Single edits to a nanobody directed against a CHC2 zinc finger

The target was a CHC2 zinc finger from Nitrosomonadaceae.

Target sequence: MNATMRLLQDIKAYLSPRDFYRIELPTMASPRGDDWVNGGLCPFHADRHPGSYYVNLKTGAFCCFSCDANGGDIVSFLQLRDGLSFREALRKLADEWGV

Starting nanobody, numbered sequentially along the chain: QVQLVESGGGLVQPGGSLRLSCAASRSDSIIPIEGWYRQAPGKERESVASHLIGEPPDYADSVKGRFTISRDNAKNTVYLQMNSLKPEDTAVYYCTTLAENSPSPSWGQGTQVTVSS

Predicted complex (target, then binder):
Amino acid sequence: MNATMRLLQDIKAYLSPRDFYRIELPTMASPRGDDWVNGGLCPFHADRHPGSYYVNLKTGAFCCFSCDANGGDIVSFLQLRDGLSFREALRKLADEWGV
Amino acid sequence: QVQLVESGGGLVQPGGSLRLSCAASRSDSIIPIEGWYRQAPGKERESVASHLIGEPPDYADSVKGRFTISRDNAKNTVYLQMNSLKPEDTAVYYCTTLAENSPSPSWGQGTQVTVSS
Repeated sequence: MNATMRLLQDIKAYLSPRDFYRIELPTMASPRGDDWVNGGLCPFHADRHPGSYYVNLKTGAFCCFSCDANGGDIVSFLQLRDGLSFREALRKLADEWGV
Repeated sequence: QVQLVESGGGLVQPGGSLRLSCAASRSDSIIPIEGWYRQAPGKERESVASHLIGEPPDYADSVKGRFTISRDNAKNTVYLQMNSLKPEDTAVYYCTTLAENSPSPSWGQGTQVTVSS
């Protein structure tokens, strides 16, 4: 297992998608439940109305029904939102969240 | 993979009503998020309605008060009730679902709605 894959495992073990999205999606309301919730305003297009963007607080998956942005975890979210490579997204998560 | 089949489209006069249906043919998973999407020729695709189980439905501003999303879990079917139809509602309407274990939505093939005198 290389260092990059070790870092991914550490991030997924120590950083919950709920904690990540609570910080990174400031327009997300306090959700009830641990699964799919409304994510607030979509960060992937010029969204003026909440209600088409969803995140999964257990898996980190996300989907916008308006602009079709989607991905399977918080790493994919950072890659898409910030234009980062996989390695860059892992480094950002590790640095900003103390992993 | 969930397969979706839309039906209920057609030609209707302004002010009329239609009820679109979307049947899920492989529905042995929980489907927490369902929605309706439309595209008219030469226009961008737009979300019409979406619904997260346990929350109020969300609607595009252009259809609020006229369209209602609902579901019948016994039939694995999602509906879009469209009232007070306008020529601007003319489009191909697609249903979508986002299954519990999927990071991306499933889409139907679409049903045409035409509102014209």

All structures and outcomes described here were predicted by a model, and none was tested experimentally.

(1) With p.Glu100Trp, the binder was predicted to hold the target less firmly. Glu100, in the binder's CDR3, lay close to the like charge of target Asp35. Tryptophan removed that charge but added a bulky ring, and the mutant could not be placed reliably on the target. Any relief from repulsion was apparently outweighed, and the parent sequence was retained.

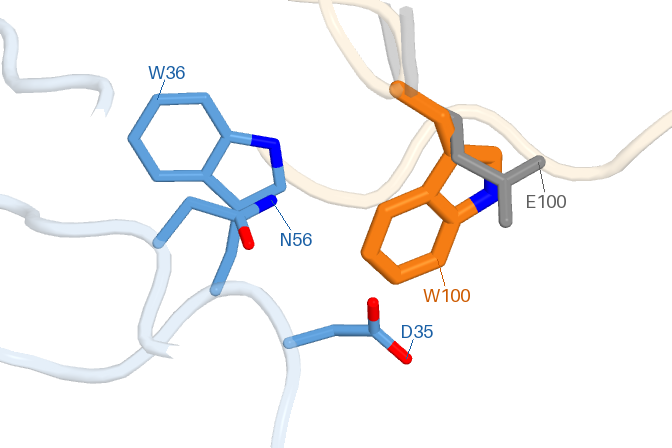
The p.Glu100Trp site with target Asp35, Trp36 and Asn56, showing the old side chain in gray, the new one in orange and target residues in blue. In every panel, a dashed line is a polar contact in that particular model; the text counts only contacts that most of the models share.

(2) Per the model, binding after p.Asp58Glu moved neither clearly up nor down relative to the parent sequence. Asp58, in CDR2, rested against Gly51 in a target loop. The longer glutamate preserved the charge and this contact while adding a hydrogen bond to the Gly51 backbone. That bond brought no evident advantage, and the edit was not adopted.

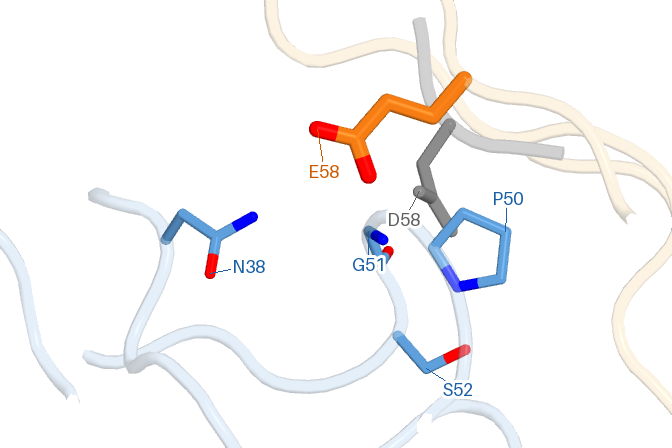
The p.Asp58Glu site with target Asn38, Pro50, Gly51 and Ser52.

(3) In this model, p.Ser104Asn appeared to leave the binder worse at binding the target. Ser104, in CDR3, only grazed target Asn70, yet with the larger asparagine no dependable binding arrangement emerged. So faint a contact did not explain the loss. Serine was kept.

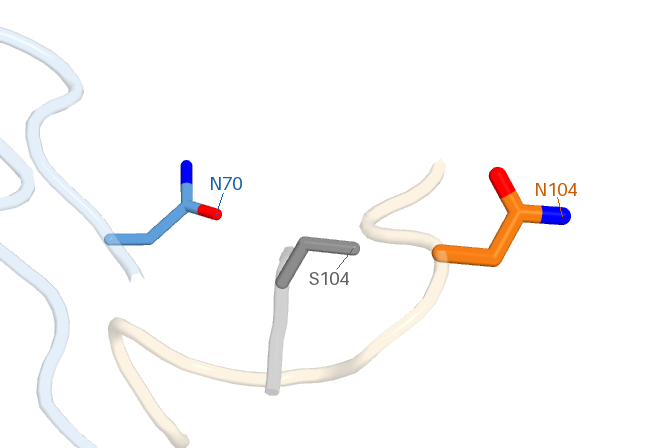
The p.Ser104Asn mutant laid onto the parent pose, beside target Asn70.

(4) With p.Pro105Tyr, the modelled binder held the target less firmly. Pro105, in CDR3, lay against Cys63 on a target strand, whereas the position of the tyrosine mutant was uncertain. Proline is compact and restricts the backbone, so the edit may have crowded the site or altered the shape of the loop. The parent sequence stood.

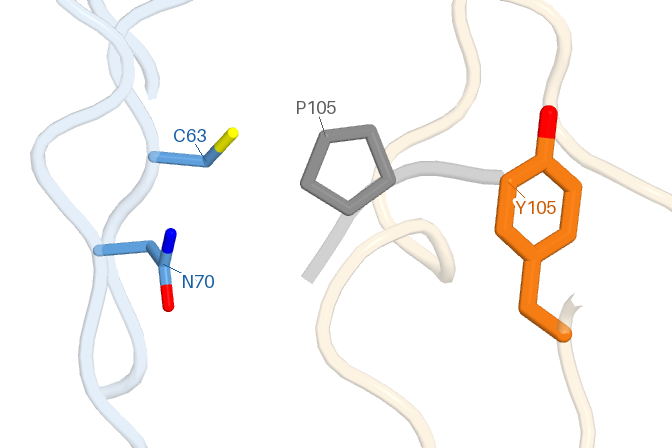
The p.Pro105Tyr mutant superimposed on the parent pose, with target Cys63 and Asn70.

(5) After p.Asp58His, predicted binding moved downward relative to the parent sequence. Aspartate had touched target Gly51, but no trustworthy contacts could be assigned to histidine. Since glutamate had been tolerated in the same background, the loss of negative charge or the shape of the ring was a plausible cause. The edit was discarded.

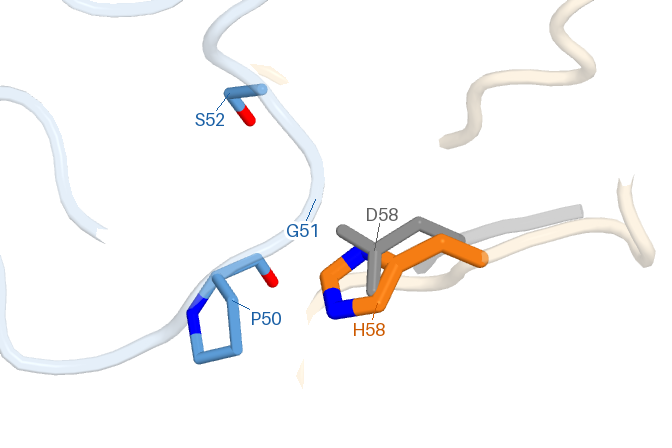
The p.Asp58His mutant laid onto the parent pose, with target Pro50, Gly51 and Ser52.

(6) In the model, p.Leu98Gly appeared to make the nanobody a poorer binder. Leu98, in CDR3, sat against a hydrophobic patch formed by target Trp36, Cys63 and Phe65. The glycine mutant had no well-defined placement, probably because removing the side chain left this patch uncovered and made the backbone more flexible. Leucine was retained.

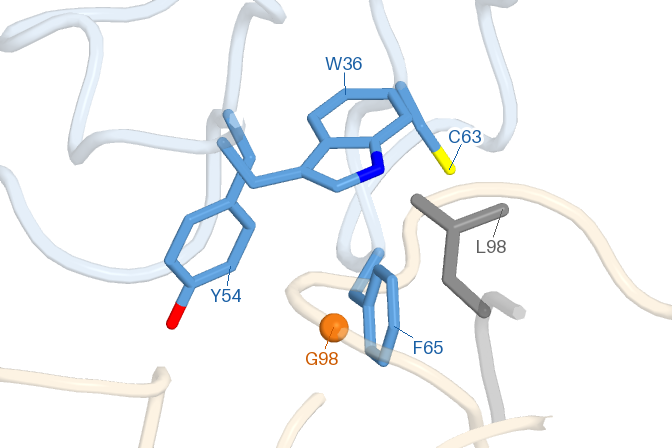
The p.Leu98Gly mutant overlaid on the parent pose, with target Trp36, Tyr54, Cys63 and Phe65.

(7) With p.Pro105Leu, the binder was expected to hold the target less firmly. Leucine could in principle have replaced the nonpolar contact between proline and target Cys63, but the model found no convincing complex. With both an aromatic and an aliphatic replacement disfavored, the small size or backbone constraint of proline seemed to matter more than hydrophobicity alone. Pro105 stayed.

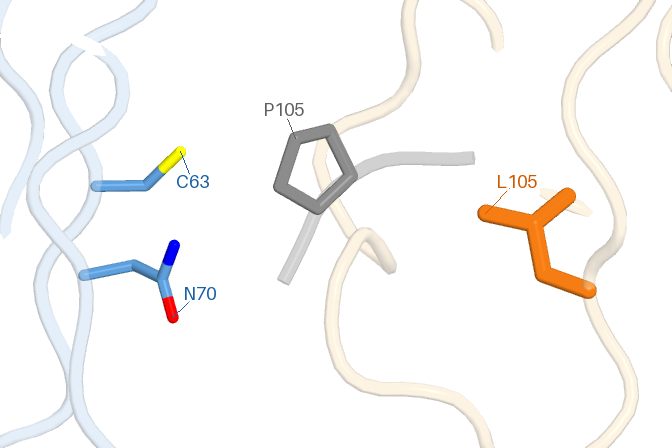
The p.Pro105Leu mutant laid onto the parent pose, with target Cys63 and Asn70.

(8) Per the model, p.Leu98Tyr moved binding downward from that of the parent sequence. Where leucine had fitted against target Trp36, Cys63 and Phe65, tyrosine yielded no reliable interface. Together with the glycine result, this suggested a site suited to a medium-sized aliphatic side chain, even though its target neighbors were largely aromatic. The edit was not kept.

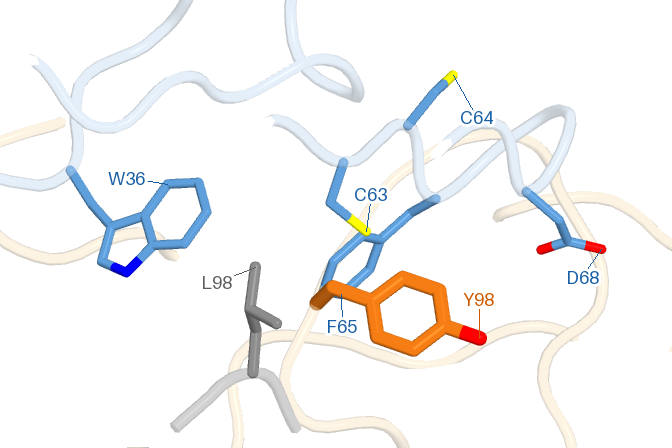
The p.Leu98Tyr mutant superimposed on the parent pose, with target Trp36, Cys63, Cys64, Phe65 and Asp68.

(9) In this model, p.Pro103Ile appeared to leave the binder far better at binding the target. Pro103, in CDR3, had merely skimmed target Ala61 to Cys63 and Asn70 to Gly72, whereas isoleucine settled against Thr59 and Ala61. Elsewhere, binder Tyr37 and Ser50 gained hydrogen bonds to target Asp68 and Ser52, respectively, and binder Glu100 came against Asp35, while Pro105 lost its contact with Cys63. The branched side chain probably reached surface that proline could not, and releasing the backbone may have helped the loop adjust. This mutant became the parent sequence.

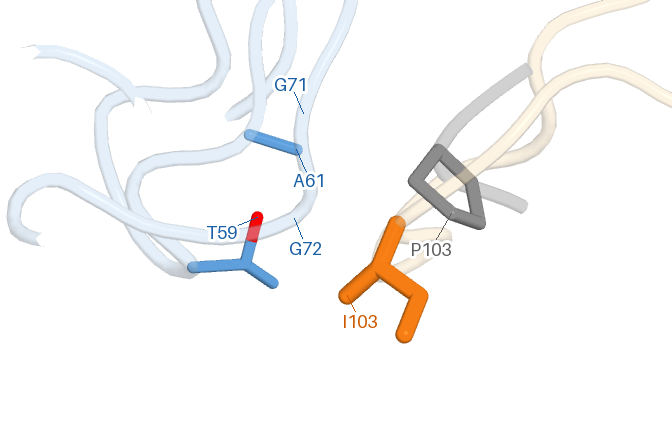
The p.Pro103Ile site with target Thr59, Ala61, Gly71 and Gly72.

(10) With p.Glu100Trp on the Ile103 background, the binder was predicted to hold the target far less firmly. Glu100 had been in direct contact with target Asp35 despite their shared charge, and tryptophan again left the binding mode unresolved. The large ring seemed no easier to accommodate in the edited loop, and the parent sequence was unchanged.

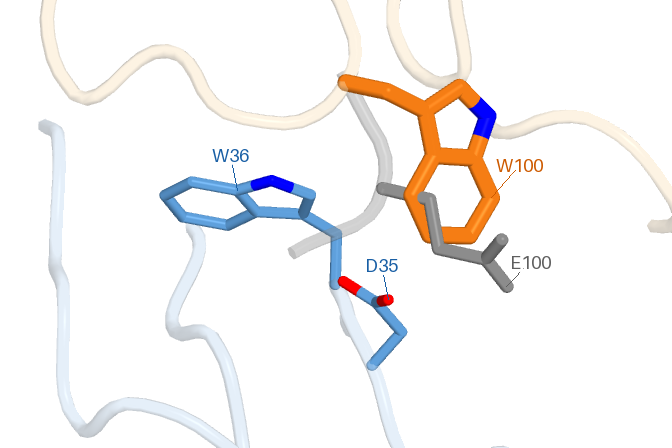
The p.Glu100Trp site with target Asp35 and Trp36.

(11) After p.Asp58Glu was applied to the current parent sequence, computed binding moved downward. Asp58 now both touched target Gly51 and hydrogen-bonded to Ser52, while glutamate only brushed Asn38, Pro50 and Gly51. Binder Tyr37 lost its bond to target Asp68, and binder Ser50 lost its bond to Ser52 and its contact with Phe65. New packing of binder Leu52 on Trp36, and of Ile103 on Gly71 and Gly72, did not compensate. The previously neutral extra length may have become costly once aspartate had a hydrogen bond to lose. Aspartate was retained.

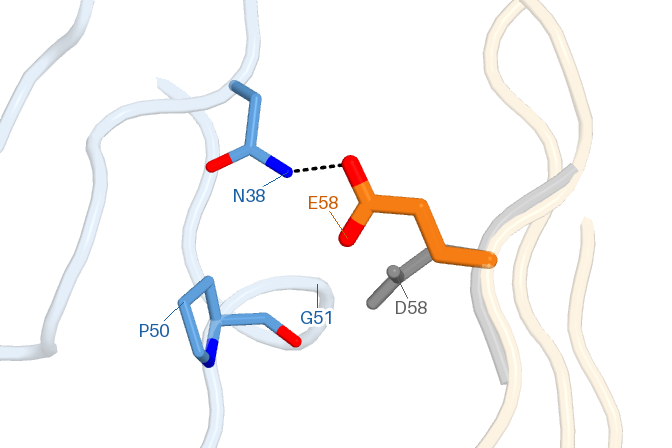
The p.Asp58Glu site with target Asn38, Pro50 and Gly51, the parent binder laid onto the mutant pose.

(12) In the model, p.Ser102Ala appeared to weaken binding. Ser102, in CDR3, formed a hydrogen bond to target Trp36 and, through its backbone, to Thr59. Alanine, which lacks the hydroxyl, made only glancing contact with Trp36, Asn56, Thr59 and Ala61. The hydroxyl therefore probably helped to hold this stretch of the loop against the target, and serine was kept.

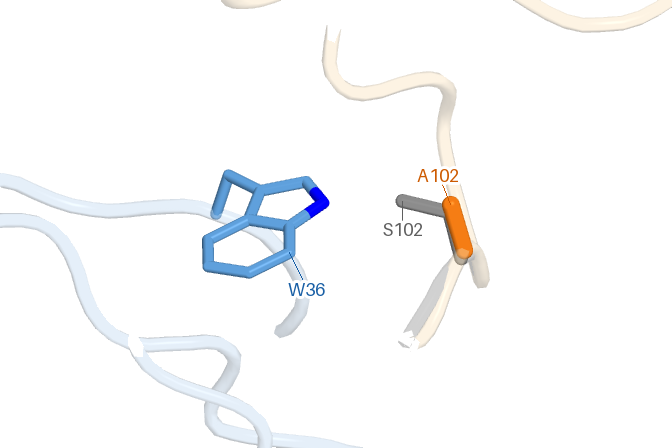
The p.Ser102Ala site with target Trp36.

(13) With p.Ser104Lys, the binder was predicted to hold the target more firmly. Ser104 had no consistent target contact, and lysine scarcely reached Asn70, but the binder shifted on the target. Framework Tyr37 exchanged its hydrogen bonds to target Asp68 and the Phe65 backbone for a bond to Ser52, which binder Ser50 relinquished. Framework Arg45 gained a bond to the Phe65 backbone, and CDR2 Leu52 came against Trp36. The benefit thus seemed indirect, and local contacts did not explain why lysine helped when asparagine had hurt in the starting design. The edit was carried forward alongside p.Pro103Ile.

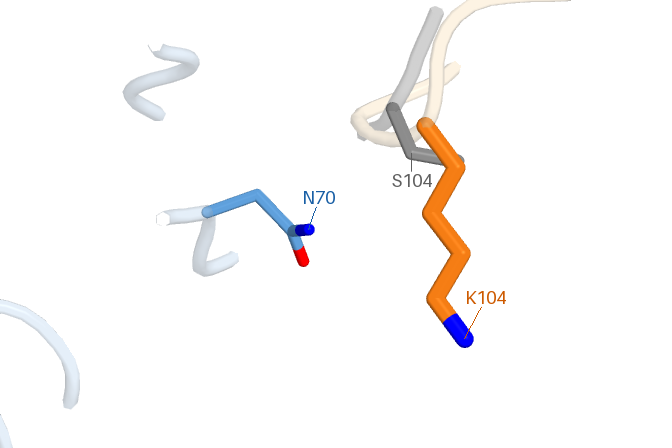
The p.Ser104Lys site with target Asn70, the parent binder laid onto the mutant pose.

(14) Per the model, binding after p.Glu100Trp moved sharply downward relative to the parent sequence, now p.Pro103Ile + p.Ser104Lys. Glu100 remained near target Asp35, and its backbone formed a hydrogen bond to Trp36. Once more, the tryptophan mutant could not be positioned with confidence. A loss in every background pointed to a poor fit for the ring, while leaving open whether a smaller uncharged residue would serve. Glutamate stayed.

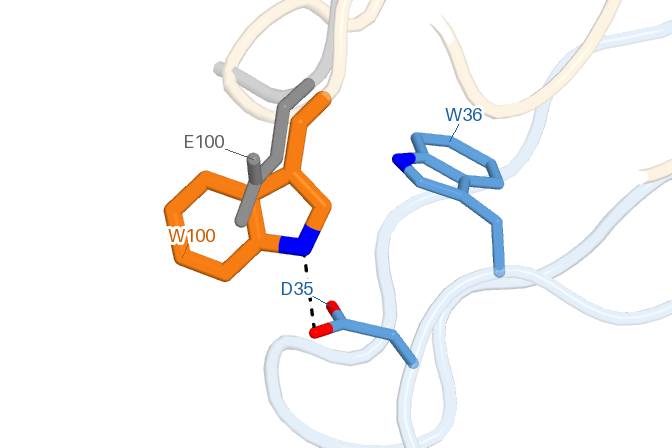
Target Asp35 and Trp36 beside the p.Glu100Trp edit.

(15) In this model, p.Pro32Ala appeared to leave the binder better at binding the target. Proline and alanine at this CDR1 position both lay against target Trp36, and the only other change was that binder Leu52 lost contact with Tyr54. The contacts did not account for the gain, although a less constrained backbone may have let CDR1 sit more comfortably. The edit joined the parent sequence.

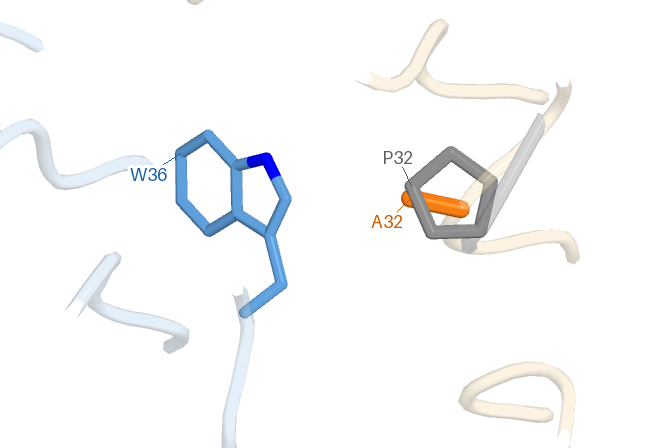
The p.Pro32Ala site with target Trp36.

(16) With p.Ile33Tyr, the modelled binder held the target far less firmly. Ile33, in CDR1, bridged the aromatic target residues Trp36, Tyr54 and Phe65. Tyrosine still met Tyr54 and Phe65 but no longer Trp36. Binder Tyr37 also lost its hydrogen bond to target Ser52, although binder Leu52 regained Tyr54. A compact, branched side chain apparently fitted among these rings better than a long, flat one, and isoleucine was retained.

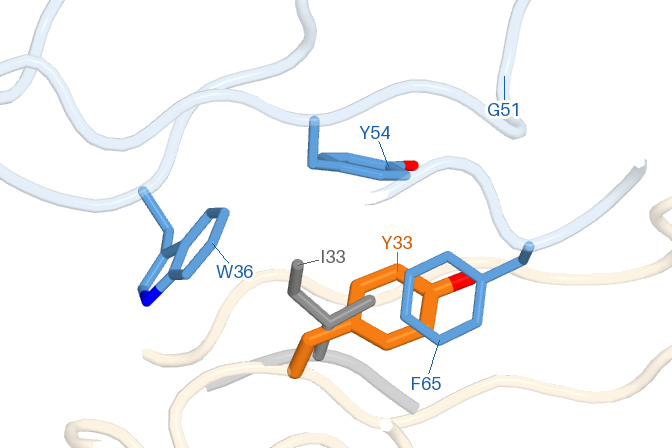
The p.Ile33Tyr site with target Trp36, Gly51, Tyr54 and Phe65.

The best design overall was p.Pro32Ala + p.Pro103Ile + p.Ser104Lys. It was predicted to bind far better than the starting nanobody, and its interface was modelled with moderate confidence.

Final sequence: QVQLVESGGGLVQPGGSLRLSCAASRSDSIIAIEGWYRQAPGKERESVASHLIGEPPDYADSVKGRFTISRDNAKNTVYLQMNSLKPEDTAVYYCTTLAENSIKPSWGQGTQVTVSS

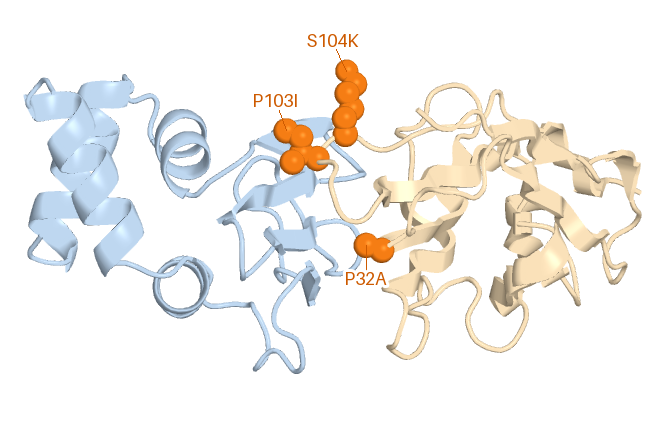
The whole final complex, with the target in pale blue, the binder in pale orange and the side chains that differ from the start as orange spheres.

Taken together, the predictions favored a binder that covered the target's aromatic surface of Trp36, Tyr54 and Phe65 with compact aliphatic side chains. Binder Ile33 and Leu98 were central, supported by Ala32 and Leu52 on Trp36, and by Thr96, Pro105 and Trp107 on Phe65. Polar contacts surrounded this core: binder Tyr37 bonded to target Ser52, Ser50 to the Gly51 backbone, and Arg45 to the backbone of Phe65 and Ser66, while binder Arg45 and Glu55 formed salt bridges with target Asp68 and Arg32, respectively. Those polar binder residues were never edited, so their importance was inferred from structure alone.

In CDR3, the predictions favored a hydrogen-bonding serine at 102, lysine at 104, proline at 105 and, at 103, a branched hydrophobic isoleucine, which finally rested on target Gly71 and Gly72. Elsewhere in the binder they favored a small alanine at 32 and a short acidic side chain at 58. They argued against stripping the side chain from 98 or the hydroxyl from 102, and against leucine at 105 or asparagine at 104. Most consistently, they disfavored new aromatic rings, since each one tried, at binder positions 33, 58, 98, 100 and 105, lowered predicted binding.